# Editing an antibody Fv against an EthD family reductase

A phenylalanine on a helix offers its broad aromatic ring to any binder approaching this site on a bacterial EthD family reductase. Around it lie other hydrophobic side chains, a glutamate and a stretch of strand.

Target sequence: MIKVSVLYPKGENITFDTDYYCNKHIPLAKARFGSTCKKVEVEAGIGEEAPYIAVGNLYFESVEAFQFAFAQHEAELMGDVVNYTNATPVVQMSKVLIS

Starting antibody Fv: VH: EVHLLESGGNLVQPGGSLRLSCAASGFPIGLFLISWVRQAPGKGLEWVSGVDGFTGEKDYADAVKGRFTITRDNSKNTLYLQMNSLRAEDTAIYYCAKSKASGGSYYMDSWGQGTLVTVSS VL: DIQMTQSPSSLSASVGDRVTITCQASQDIDDNLAWYQQKPGKAPELRIYDASSLHTGVPSRFSGSGSGTDFTFTISSLQPEDIATYYCQQDDKLPPTFGPGTKVDIK

The two are predicted to dock like this:
């Protein structure tokens, strides 16, 4: 089990539409990834000094499963980012050690 | 919007070193193949080096193997090219370029403006 | 490495003319060929990928064809803004390699 964390950095003039992300973008991603994506969490940063305004966590069986699914839907998913934020996401893939 | 901005180009003597940077925005570099491509004055395009987004595998053109090192810092969304033992034939504009996330496709759908490296005594 | 050639090295044509550029690979690359436009003083821009697919936002007057080793890039009606050097590139194997370019001018 691996976790793909999509981190949206806080910054000057950075905005993030949480309602669109939760109600439009994440449902789009789940529909495209289907059963390949096992779980989704969405988090909002707490406080002005939080380094990330938001975090999306998506879970997959392996990096290869994520790579294959993302490559097929990359254009649509990346093209939708402008509809909810002007932040540049940072992505970290992690092996889940405790759950 | 995808944007790539190269920096660090300069005039340097043969045998010298430079480090180029490519600041990326609008996409996470950790998911995409990112490359350096150079163009000597009045000449064509030559691929120099690249790093695969998913595997992190690094590749180099034969002309630069052992002299150039590509690295990236995913937390800063930045790609680097360390150029050592520079030669006159390394004189070129160096472009940073983004390919698709798939590791099997090496065409470049977005390019930076380039940064000029001049190697001259 | 896969070597790429282009013909012609340069051409001049009138506005509205059909322009054709050819590209040859030293070995079979299937349809793994891209075409770039580079205007003077600017970075290259992708026009065609997978031999015949238009990149997003590229005008329909641009087209590409071919497979294997022989490829063609066509501008159906040349416009003043199409003055540039055009490069083909194989993306089948590392290192990706470029053709020497074709300079297109207006008469």
């Amino acid at each position: 089990m691996i976790k793909v964390s999509v981190l949206y950095p806080k910054g000057e003039n950075i905005t993030f539409d949480t309602d669109y992300y939760c109600n439009k973008h994440i449902p789009l991603a789940k529909a495209r990834f289907g059963s390949t994506c096992k779980k989704v969490e969405v988090e909002a940063g707490i406080g002005e000094e939080a380094p990330y305004i938001a975090v999306g966590n998506l879970y997959f069986e392996s990096v290869e499963a994520f790579q294959f699914a993302f490559a097929q839907h990359e254009a649509e998913l990346m093209g939708d980012v402008v509809n909810y934020t002007n932040a540049t996401p940072v992505v970290q893939m992690s092996k889940v050690l405790i759950s | 919007e995808v944007h790539l901005l190269e920096s660090g180009g300069n005039l340097v003597q043969p045998g010298g070193s430079l480090r180029l940077s490519c600041a990326a925005s609008g996409f996470p570099i950790g998911l995409f193949l990112i490359s350096w491509v150079r163009q000597a004055p009045g000449k064509g395009l030559e691929w120099v080096s690249g790093v695969d987004g998913f595997t992190g595998e690094k590749d180099y053109a034969d002309a630069v193997k052992g002299r150039f090192t590509i690295t990236r810092d995913n937390s800063k969304n930045t790609l680097y090219l360390q150029m050592n033992s520079l030669r006159a034939e390394d004189t070129a504009i160096y472009y940073c370029a983004k390919s698709k996330a798939s590791g099997g496709s090496y065409y470049m759908d977005s390019w930076g403006q380039g940064t000029l490296v001049t190697v001259s005594s | 490495d896969i070597q790429m050639t282009q013909s012609p090295s340069s051409l001049s044509a009138s506005v509205g003319d059909r322009v054709t550029i050819t590209c040859q690979a030293s070995q079979d690359i299937d349809d793994n060929l891209a075409w770039y436009q580079q205007k003077p003083g600017k970075a290259p821009e992708l026009r065609i990928y997978d031999a015949s697919s238009l990149h997003t936002g590229v005008p329909s007057r641009f087209s590409g064809s071919g497979s294997g080793t022989d490829f063609t890039f066509t501008i159906s009606s040349l416009q003043p803004e199409d003055i540039a050097t055009y490069y083909c590139q194989q993306d089948d194997k590392l290192p990706p390699t470029f053709g020497p370019g074709t300079k297109v001018d207006i008469k």

Numbering is sequential along each chain and follows no antibody scheme. Binder residues carry a chain label, VH or VL, and unlabelled residues belong to the target. All structures and outcomes here are computed predictions, with nothing measured.

The phenylalanine is the target's Phe70, and in the starting model VH Leu31, VH Phe32 and VH Ala101 rest against it. Each trial edits the parent, meaning the best design so far, and is compared with it.

## Trial 1: VH Phe27Leu + Pro28Leu + Leu31Met

Q: In CDR-H1, VH Phe27 grazes the target, VH Pro28 rests on Met78, Pro89 and Val91, and VH Leu31 meets Phe66, Phe70 and Val91. Can leucine, leucine and methionine stand in for them?

A: The modelled interface deteriorates sharply. The Fv cannot be placed reliably, which suggests that hydrophobic character alone is not enough in this loop.

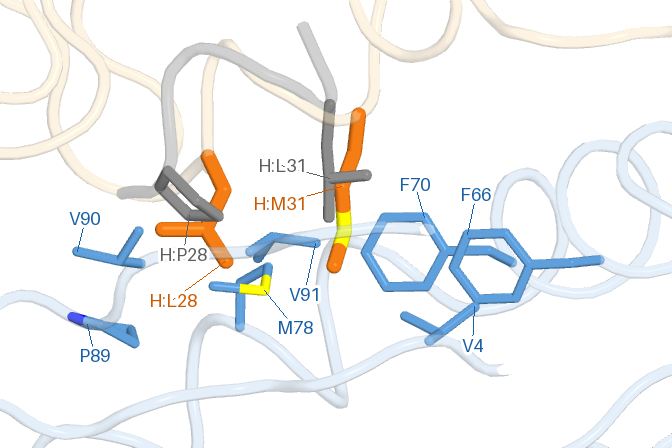
VH Pro28Leu + Leu31Met near Phe70, Met78 and Val91, with old side chains gray, new ones orange and target residues blue. Each close-up shows one of several predicted models, with close polar atoms joined by dashes; only those that persist from model to model count as bonds in the text.

## Trial 2: VH Phe32Leu

Q: The ring of VH Phe32, in CDR-H1, lies against Phe70. What happens with leucine there?

A: The modelled interface deteriorates. VH Leu32 finds no lasting contact, although VH Phe27 now meets Phe70, Glu74 and Met78. Leucine probably lacks the reach and flat face of a ring.

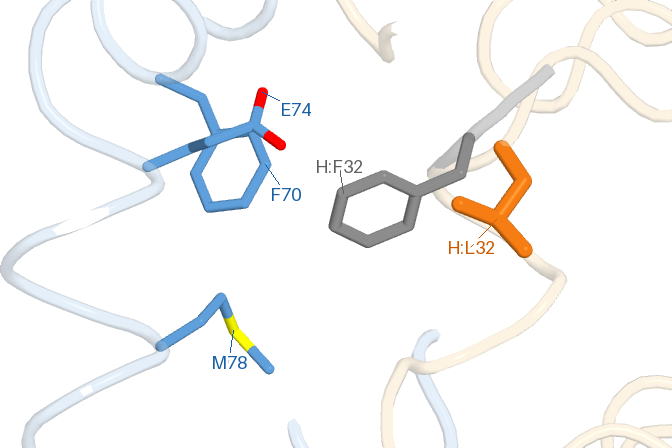
VH Phe32Leu with the target's Phe70, Glu74 and Met78.

## Trial 3: VH Gly26Glu + Pro28Arg + Phe32Ile

Q: VH Gly26, also in CDR-H1, hydrogen-bonds to Thr88 through its backbone. VH Pro28 covers Met78, Pro89 and Val91, and VH Phe32 touches Phe70. How do glutamate, arginine and isoleucine fare in their places?

A: A large deterioration follows, leaving no dependable model of the complex. A charge facing hydrophobic residues and the missing ring are both plausible causes.

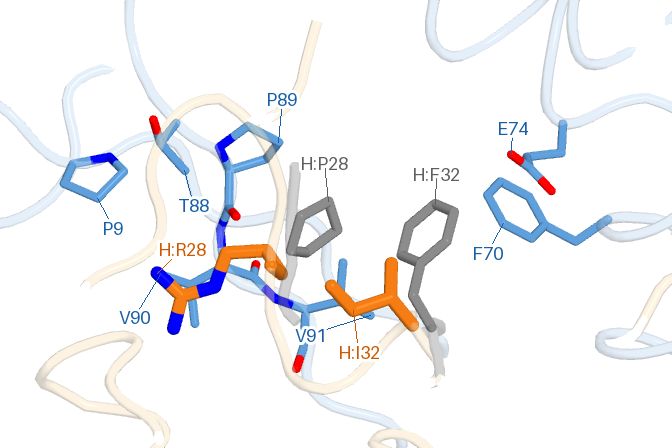
VH Pro28Arg + Phe32Ile, laid onto the parent's pose, with the target's Phe70, Glu74, Pro89 and Val91.

## Trial 4: VH Gly30Gln

Q: VH Gly30 in CDR-H1 only brushes Met93. Does a glutamine side chain make a difference?

A: The modelled interface is essentially unchanged, and the parent stays. VH Gln30 lies against Val91 and Met93, but a flexible polar side chain may gain little from such nonpolar partners.

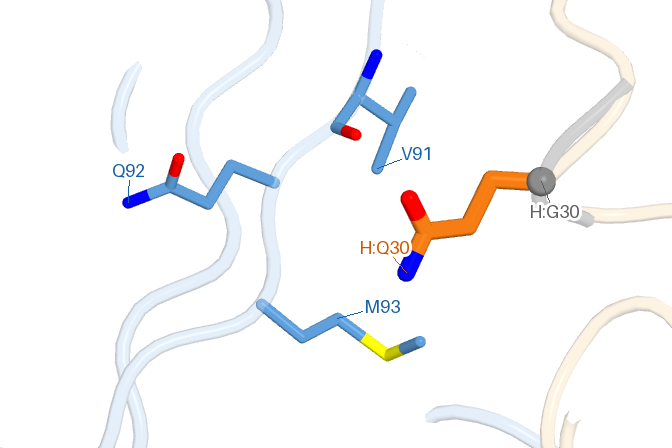
VH Gly30Gln with the target's Val91, Gln92 and Met93.

## Trial 5: VH Phe32Tyr + Phe54Ile + Ser102Trp

Q: VH Phe32 touches Phe70, VH Phe54 in CDR-H2 sits on Phe66, Gln67 and Met93, and VH Ser102 in CDR-H3 skims Ala71. What do tyrosine, isoleucine and tryptophan do here?

A: The modelled interface improves, and all three edits enter the parent. VH Tyr32 rests against Glu74 and hydrogen-bonds to it, VH Ile54 keeps the old partners, and VH Trp102 meets Gln67. VH Asp52 gains a hydrogen bond to Gln67, while the VH Ala101 backbone loses its bond to Glu74. A hydroxyl suits a carboxylate and may contribute, but this trial cannot divide the credit.

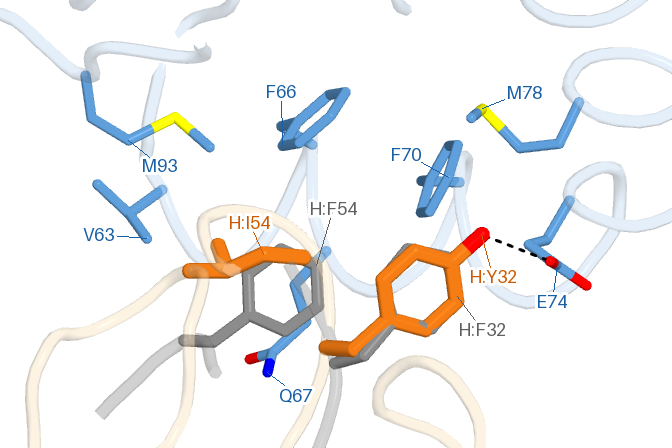
VH Phe32Tyr + Phe54Ile with the target's Phe66, Gln67, Phe70, Glu74 and Met93.

## Trial 6: VH Pro28Val

Q: VH Pro28 nestles against Met78, Pro89 and Val91. Will valine, of similar size, serve?

A: This edit makes the modelled interface deteriorate. Valine keeps Pro89 and Val91 but cedes Met78 to VH Leu31, and the backbone bond from VH Gly26 to Thr88 disappears. Proline's ring probably holds the loop in a shape that supports that bond.

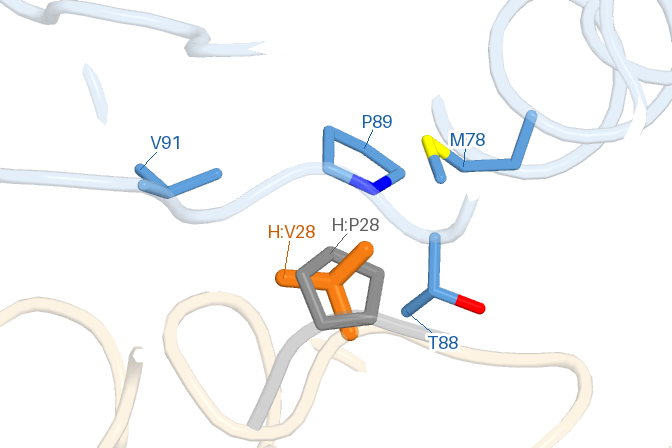
VH Pro28Val with the target's Met78, Thr88, Pro89 and Val91.

## Trial 7: VH Phe27Leu + Leu31Phe + Thr55Ser

Q: VH Phe27 grazes Thr88, VH Leu31 contacts Phe66, Phe70 and Val91, and VH Thr55 in CDR-H2 skims Val63 and Gln67. What comes of leucine, phenylalanine and serine?

A: The modelled interface deteriorates. VH Leu27 still grazes Thr88, and VH Ser55 makes no consistent contact. VH Phe31 additionally reaches Val4, Met78 and Met93, and framework residue VH Asn74 bonds to the Val91 backbone. These wider contacts do not explain the loss.

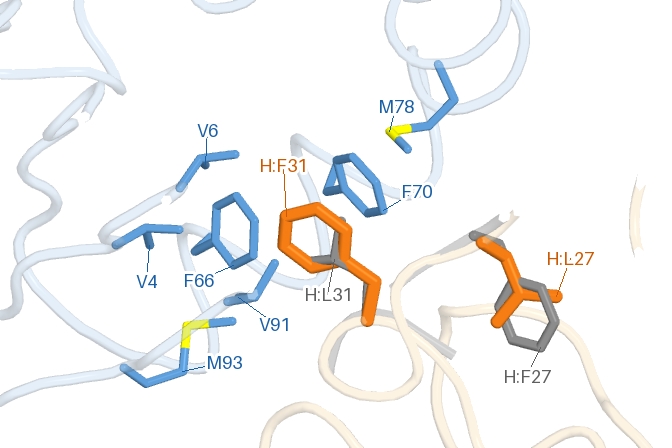
VH Phe27Leu + Leu31Phe with the target's Val4, Phe66, Phe70, Met78, Val91 and Met93.

## Trial 8: VH Gly26Arg + Asp52Asn

Q: The VH Gly26 backbone bonds to Thr88, and VH Asp52 in CDR-H2 bonds to Gln67. How does the design respond to arginine and asparagine?

A: Its modelled interface improves, and both edits are carried forward. VH Arg26 retains the Thr88 bond, lies along Asn86 and hydrogen-bonds to that residue's backbone. VH Asn52 only brushes Gln67. Arginine's long reach to the target loop may help, as may removing the aspartate's charge.

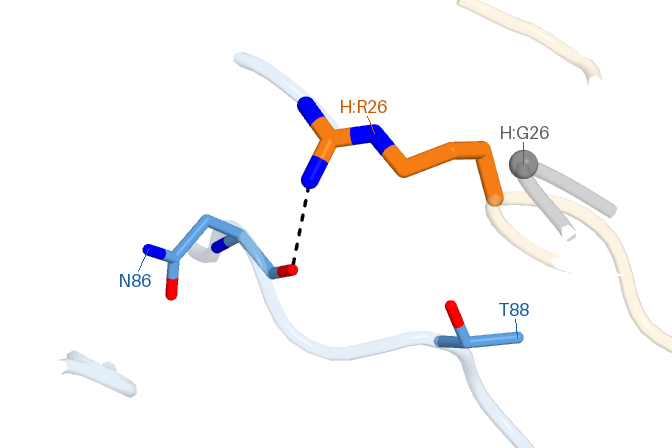
VH Gly26Arg with the target's Asn86 and Thr88.

## Trial 9: VH Phe27Met + Leu31Tyr

Q: VH Phe27 lightly touches Thr88 and Pro89, while VH Leu31 sits among Phe66, Phe70 and Val91. What if they become methionine and tyrosine?

A: The modelled interface deteriorates greatly. VH Met27 grazes Thr88, VH Tyr31 adds Met78 and Met93, and VH Arg26 no longer lies along Asn86. A hydroxyl may be costly in this hydrophobic patch, or VH Phe27 may be needed to brace the loop.

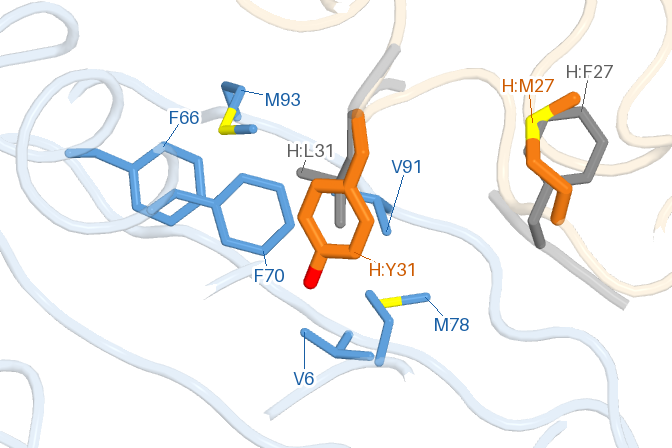
VH Phe27Met + Leu31Tyr with the target's Phe66, Phe70, Met78, Val91 and Met93.

## Trial 10: VH Phe27Gln + Tyr32Asp

Q: VH Phe27 skims Thr88 and Pro89, and VH Tyr32 bonds to Glu74. What is the effect of glutamine and aspartate?

A: The deterioration is severe, and the prediction settles on no trustworthy arrangement. Aspartate would be expected to repel Glu74, though glutamine could also unsettle the loop.

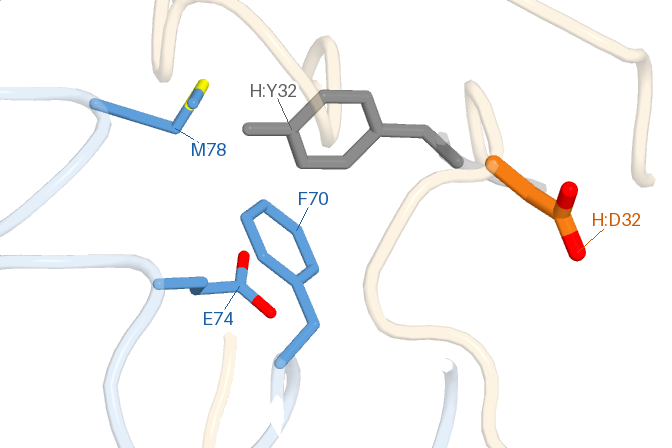
VH Tyr32Asp with the target's Phe70, Glu74 and Met78.

## Trial 11: VH Tyr32Phe + Ile54Phe

Q: VH Tyr32 engages Glu74, and VH Ile54 rests on Phe66, Gln67 and Met93. What happens when both return to phenylalanine?

A: The modelled interface deteriorates steeply. VH Phe54 keeps the same partners, but VH Phe32 trades Glu74 for Phe70 and Met78. VH Trp102, which in this parent lies on Phe70 and Glu74, loses both as VH Ala101 takes them up. Suspicion falls on the missing hydroxyl, although the edits come together.

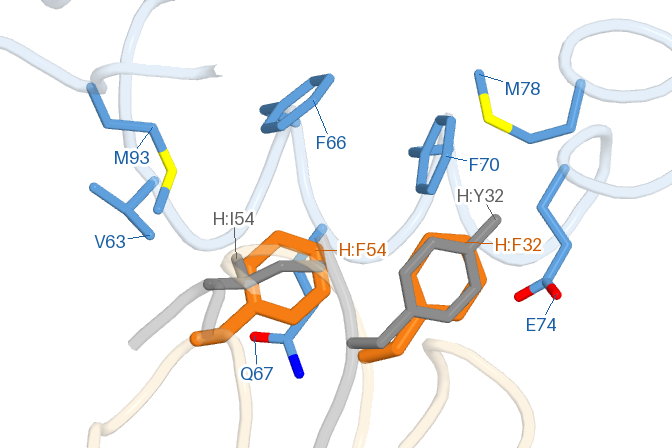
VH Tyr32Phe + Ile54Phe with the target's Phe66, Gln67, Phe70, Glu74 and Met93.

## Trial 12: VH Tyr32Phe

Q: Phenylalanine differs from VH Tyr32, the partner of Glu74, only in lacking a hydroxyl. What does this edit do alone?

A: Again the modelled interface deteriorates by a wide margin. The ring shifts to Phe70 and Met78, and VH Ala101 replaces VH Trp102 on Phe70 and Glu74. Losing the hydroxyl is thus enough, probably because its bond to Glu74 also helps position CDR-H3.

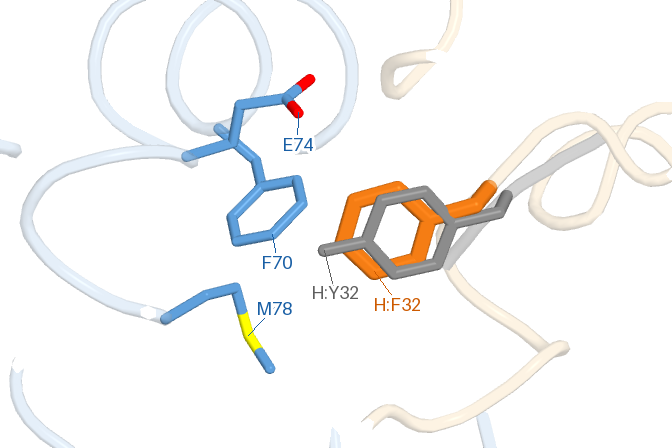
VH Tyr32Phe with the target's Phe70, Glu74 and Met78.

## Trial 13: VH Arg26Leu + Tyr32Arg

Q: VH Arg26 bonds to Asn86 and Thr88, and VH Tyr32 to the acidic Glu74. How does leucine at the first position work with a positive arginine at the second?

A: The modelled interface deteriorates heavily, with no reliable placement of the Fv. An opposite charge may be a poor substitute for tyrosine's geometry, but leucine also cannot make the side-chain bond to Asn86.

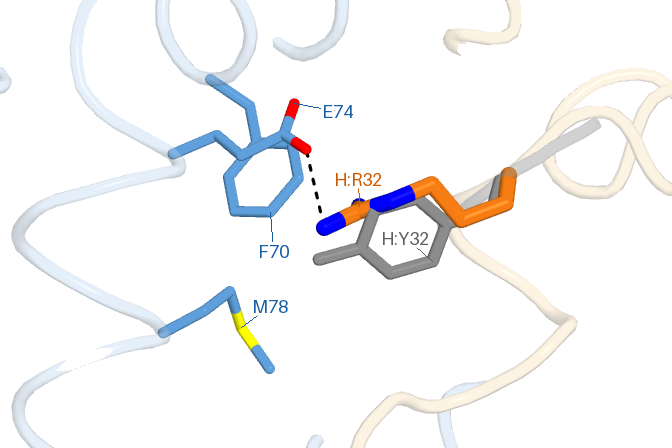
VH Tyr32Arg with the target's Phe70, Glu74 and Met78.

## Trial 14: VH Gly30Ile + Leu31Val + Trp102His

Q: VH Gly30 brushes Met93, VH Leu31 meets Phe66, Phe70 and Val91, and VH Trp102 covers Phe70, Ala71 and Glu74. What follows from isoleucine, valine and histidine?

A: The result is a large deterioration of the modelled interface. VH Ile30 gains Val91, but VH Val31 loses Phe66, and VH His102 keeps only Ala71, leaving Phe70 and Glu74 to VH Ala101. The smaller valine and histidine probably cover the helical surface less well.

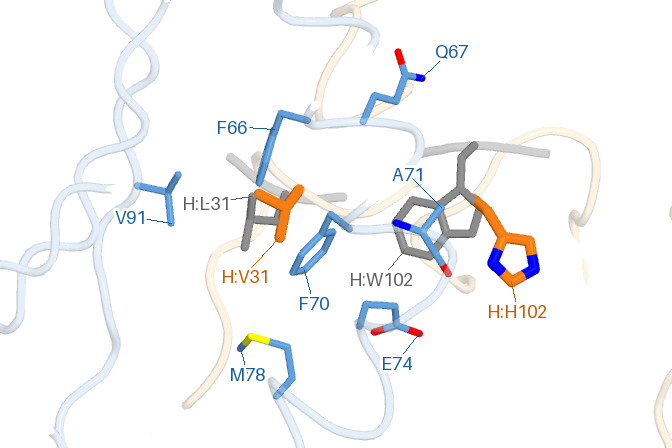
VH Leu31Val + Trp102His with the target's Phe66, Phe70, Ala71, Glu74 and Val91.

## Trial 15: VH Leu31Ile

Q: VH Leu31 fits against Phe66, Phe70 and Val91. Is its isomer, isoleucine, interchangeable with it?

A: The modelled interface deteriorates sharply. VH Ile31 has the same partners, while VH Trp102 loses Glu74, so contacts explain little of the drop. Branching closer to the backbone may disturb the loop's fit, which would be consistent with the valine variant.

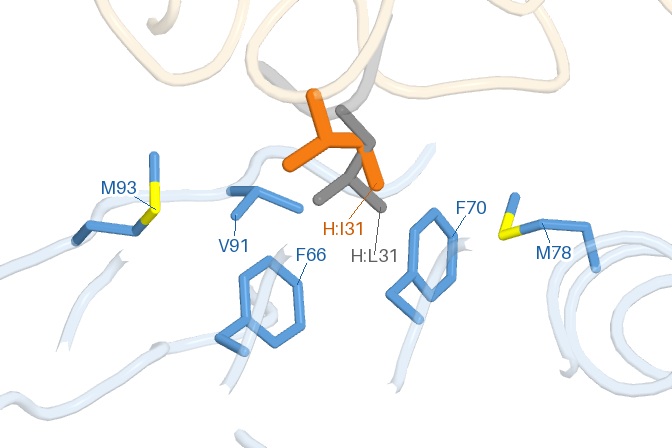
VH Leu31Ile with the target's Phe66, Phe70 and Val91.

## Trial 16: VH Gly103Pro

Q: VH Gly103 in CDR-H3 has no consistent contact with the target. Does proline there matter?

A: The modelled interface improves, making this variant the parent. VH Pro103 also stays clear of the target, but VH Leu31 gains Met78. Proline restricts the backbone and may steady the loop beside VH Trp102.

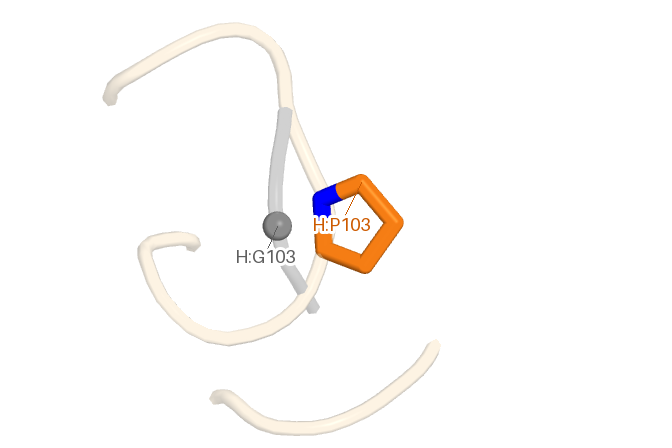
VH Gly103Pro, with no target residue near enough to be drawn.

## Trial 17: VH Arg26Tyr + Asn52Leu

Q: VH Arg26 bonds to Asn86 and Thr88, and VH Asn52 grazes Gln67. How do tyrosine and leucine compare?

A: With them the modelled interface deteriorates greatly, so the parent stands. VH Tyr26 keeps only the backbone bond to Thr88, and VH Leu52 has no lasting partner. Elsewhere VH Leu31 loses Met78, VH Asn74 its bond to Val91, and VH Lys100 its packing against Glu74. Such scattered losses suggest that the Fv shifts, and either edit could be responsible.

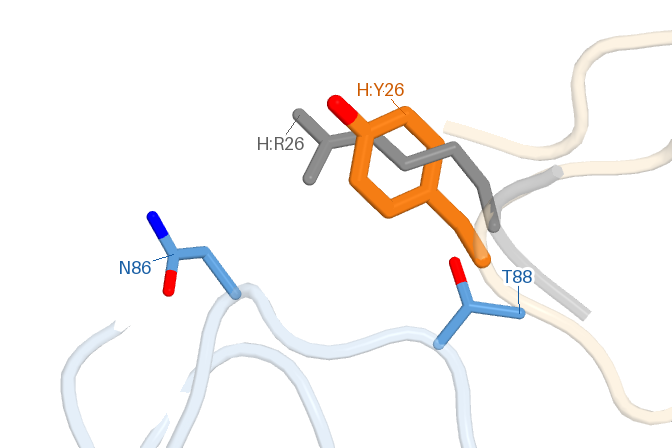
VH Arg26Tyr with the target's Asn86 and Thr88.

## The resulting design

The best design comes from trial 16 and carries VH Gly26Arg + Phe32Tyr + Asp52Asn + Phe54Ile + Ser102Trp + Gly103Pro. Its modelled interface is confidently predicted and greatly improved over the start.

Final Fv: VH: EVHLLESGGNLVQPGGSLRLSCAASRFPIGLYLISWVRQAPGKGLEWVSGVNGITGEKDYADAVKGRFTITRDNSKNTLYLQMNSLRAEDTAIYYCAKSKAWPGSYYMDSWGQGTLVTVSS VL: DIQMTQSPSSLSASVGDRVTITCQASQDIDDNLAWYQQKPGKAPELRIYDASSLHTGVPSRFSGSGSGTDFTFTISSLQPEDIATYYCQQDDKLPPTFGPGTKVDIK

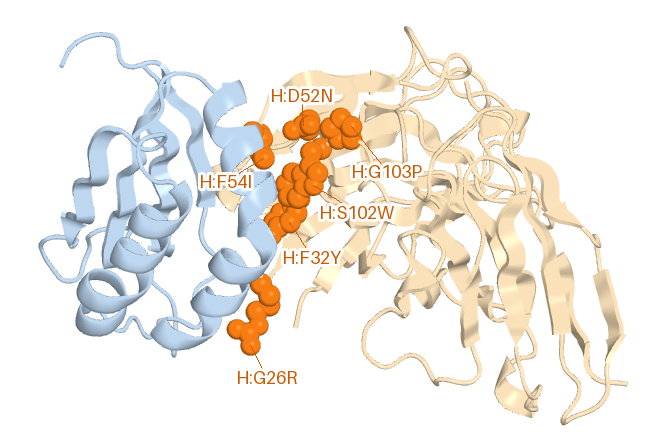
The whole final complex, with the target pale blue, the binder pale orange and side chains that differ from the start as orange spheres.

## What this target wants from a binder

The predictions favor a closely fitted hydrophobic centre bordered by hydrogen bonds, supplied here by VH with no evident part for VL. VH Leu31 sits among Phe66, Phe70, Met78 and Val91, and the rigid VH Pro28 covers Met78, Pro89 and Val91. Single edits show that both shapes matter. VH Ile54 extends the packing over Phe66, Gln67 and Met93, though its advantage over phenylalanine is never isolated.

At Glu74, the clearest preference is for VH Tyr32, a ring bearing a hydrogen-bond donor. VH Lys100 adds a salt bridge to that glutamate, and the broad VH Trp102 spans Phe70, Ala71 and Glu74, with proline favored next to it. Around the rim, VH Arg26 bonds to Asn86 and Thr88, VH Asn74 to the Val91 backbone, and the VH Ala101 backbone to Gln67. The arginine and tryptophan are supported only as parts of combined edits.

The predictions argue against removing the hydroxyl of VH Tyr32, replacing VH Pro28 or putting a β-branched residue at VH position 31. Aromatics at VH position 31, charges at VH position 32 and replacements of VH Phe27 also fare poorly, though always alongside other edits. Touching more of this target does not by itself improve the modelled interface, which appears to depend more on side-chain shape and well-placed hydrogen bonds.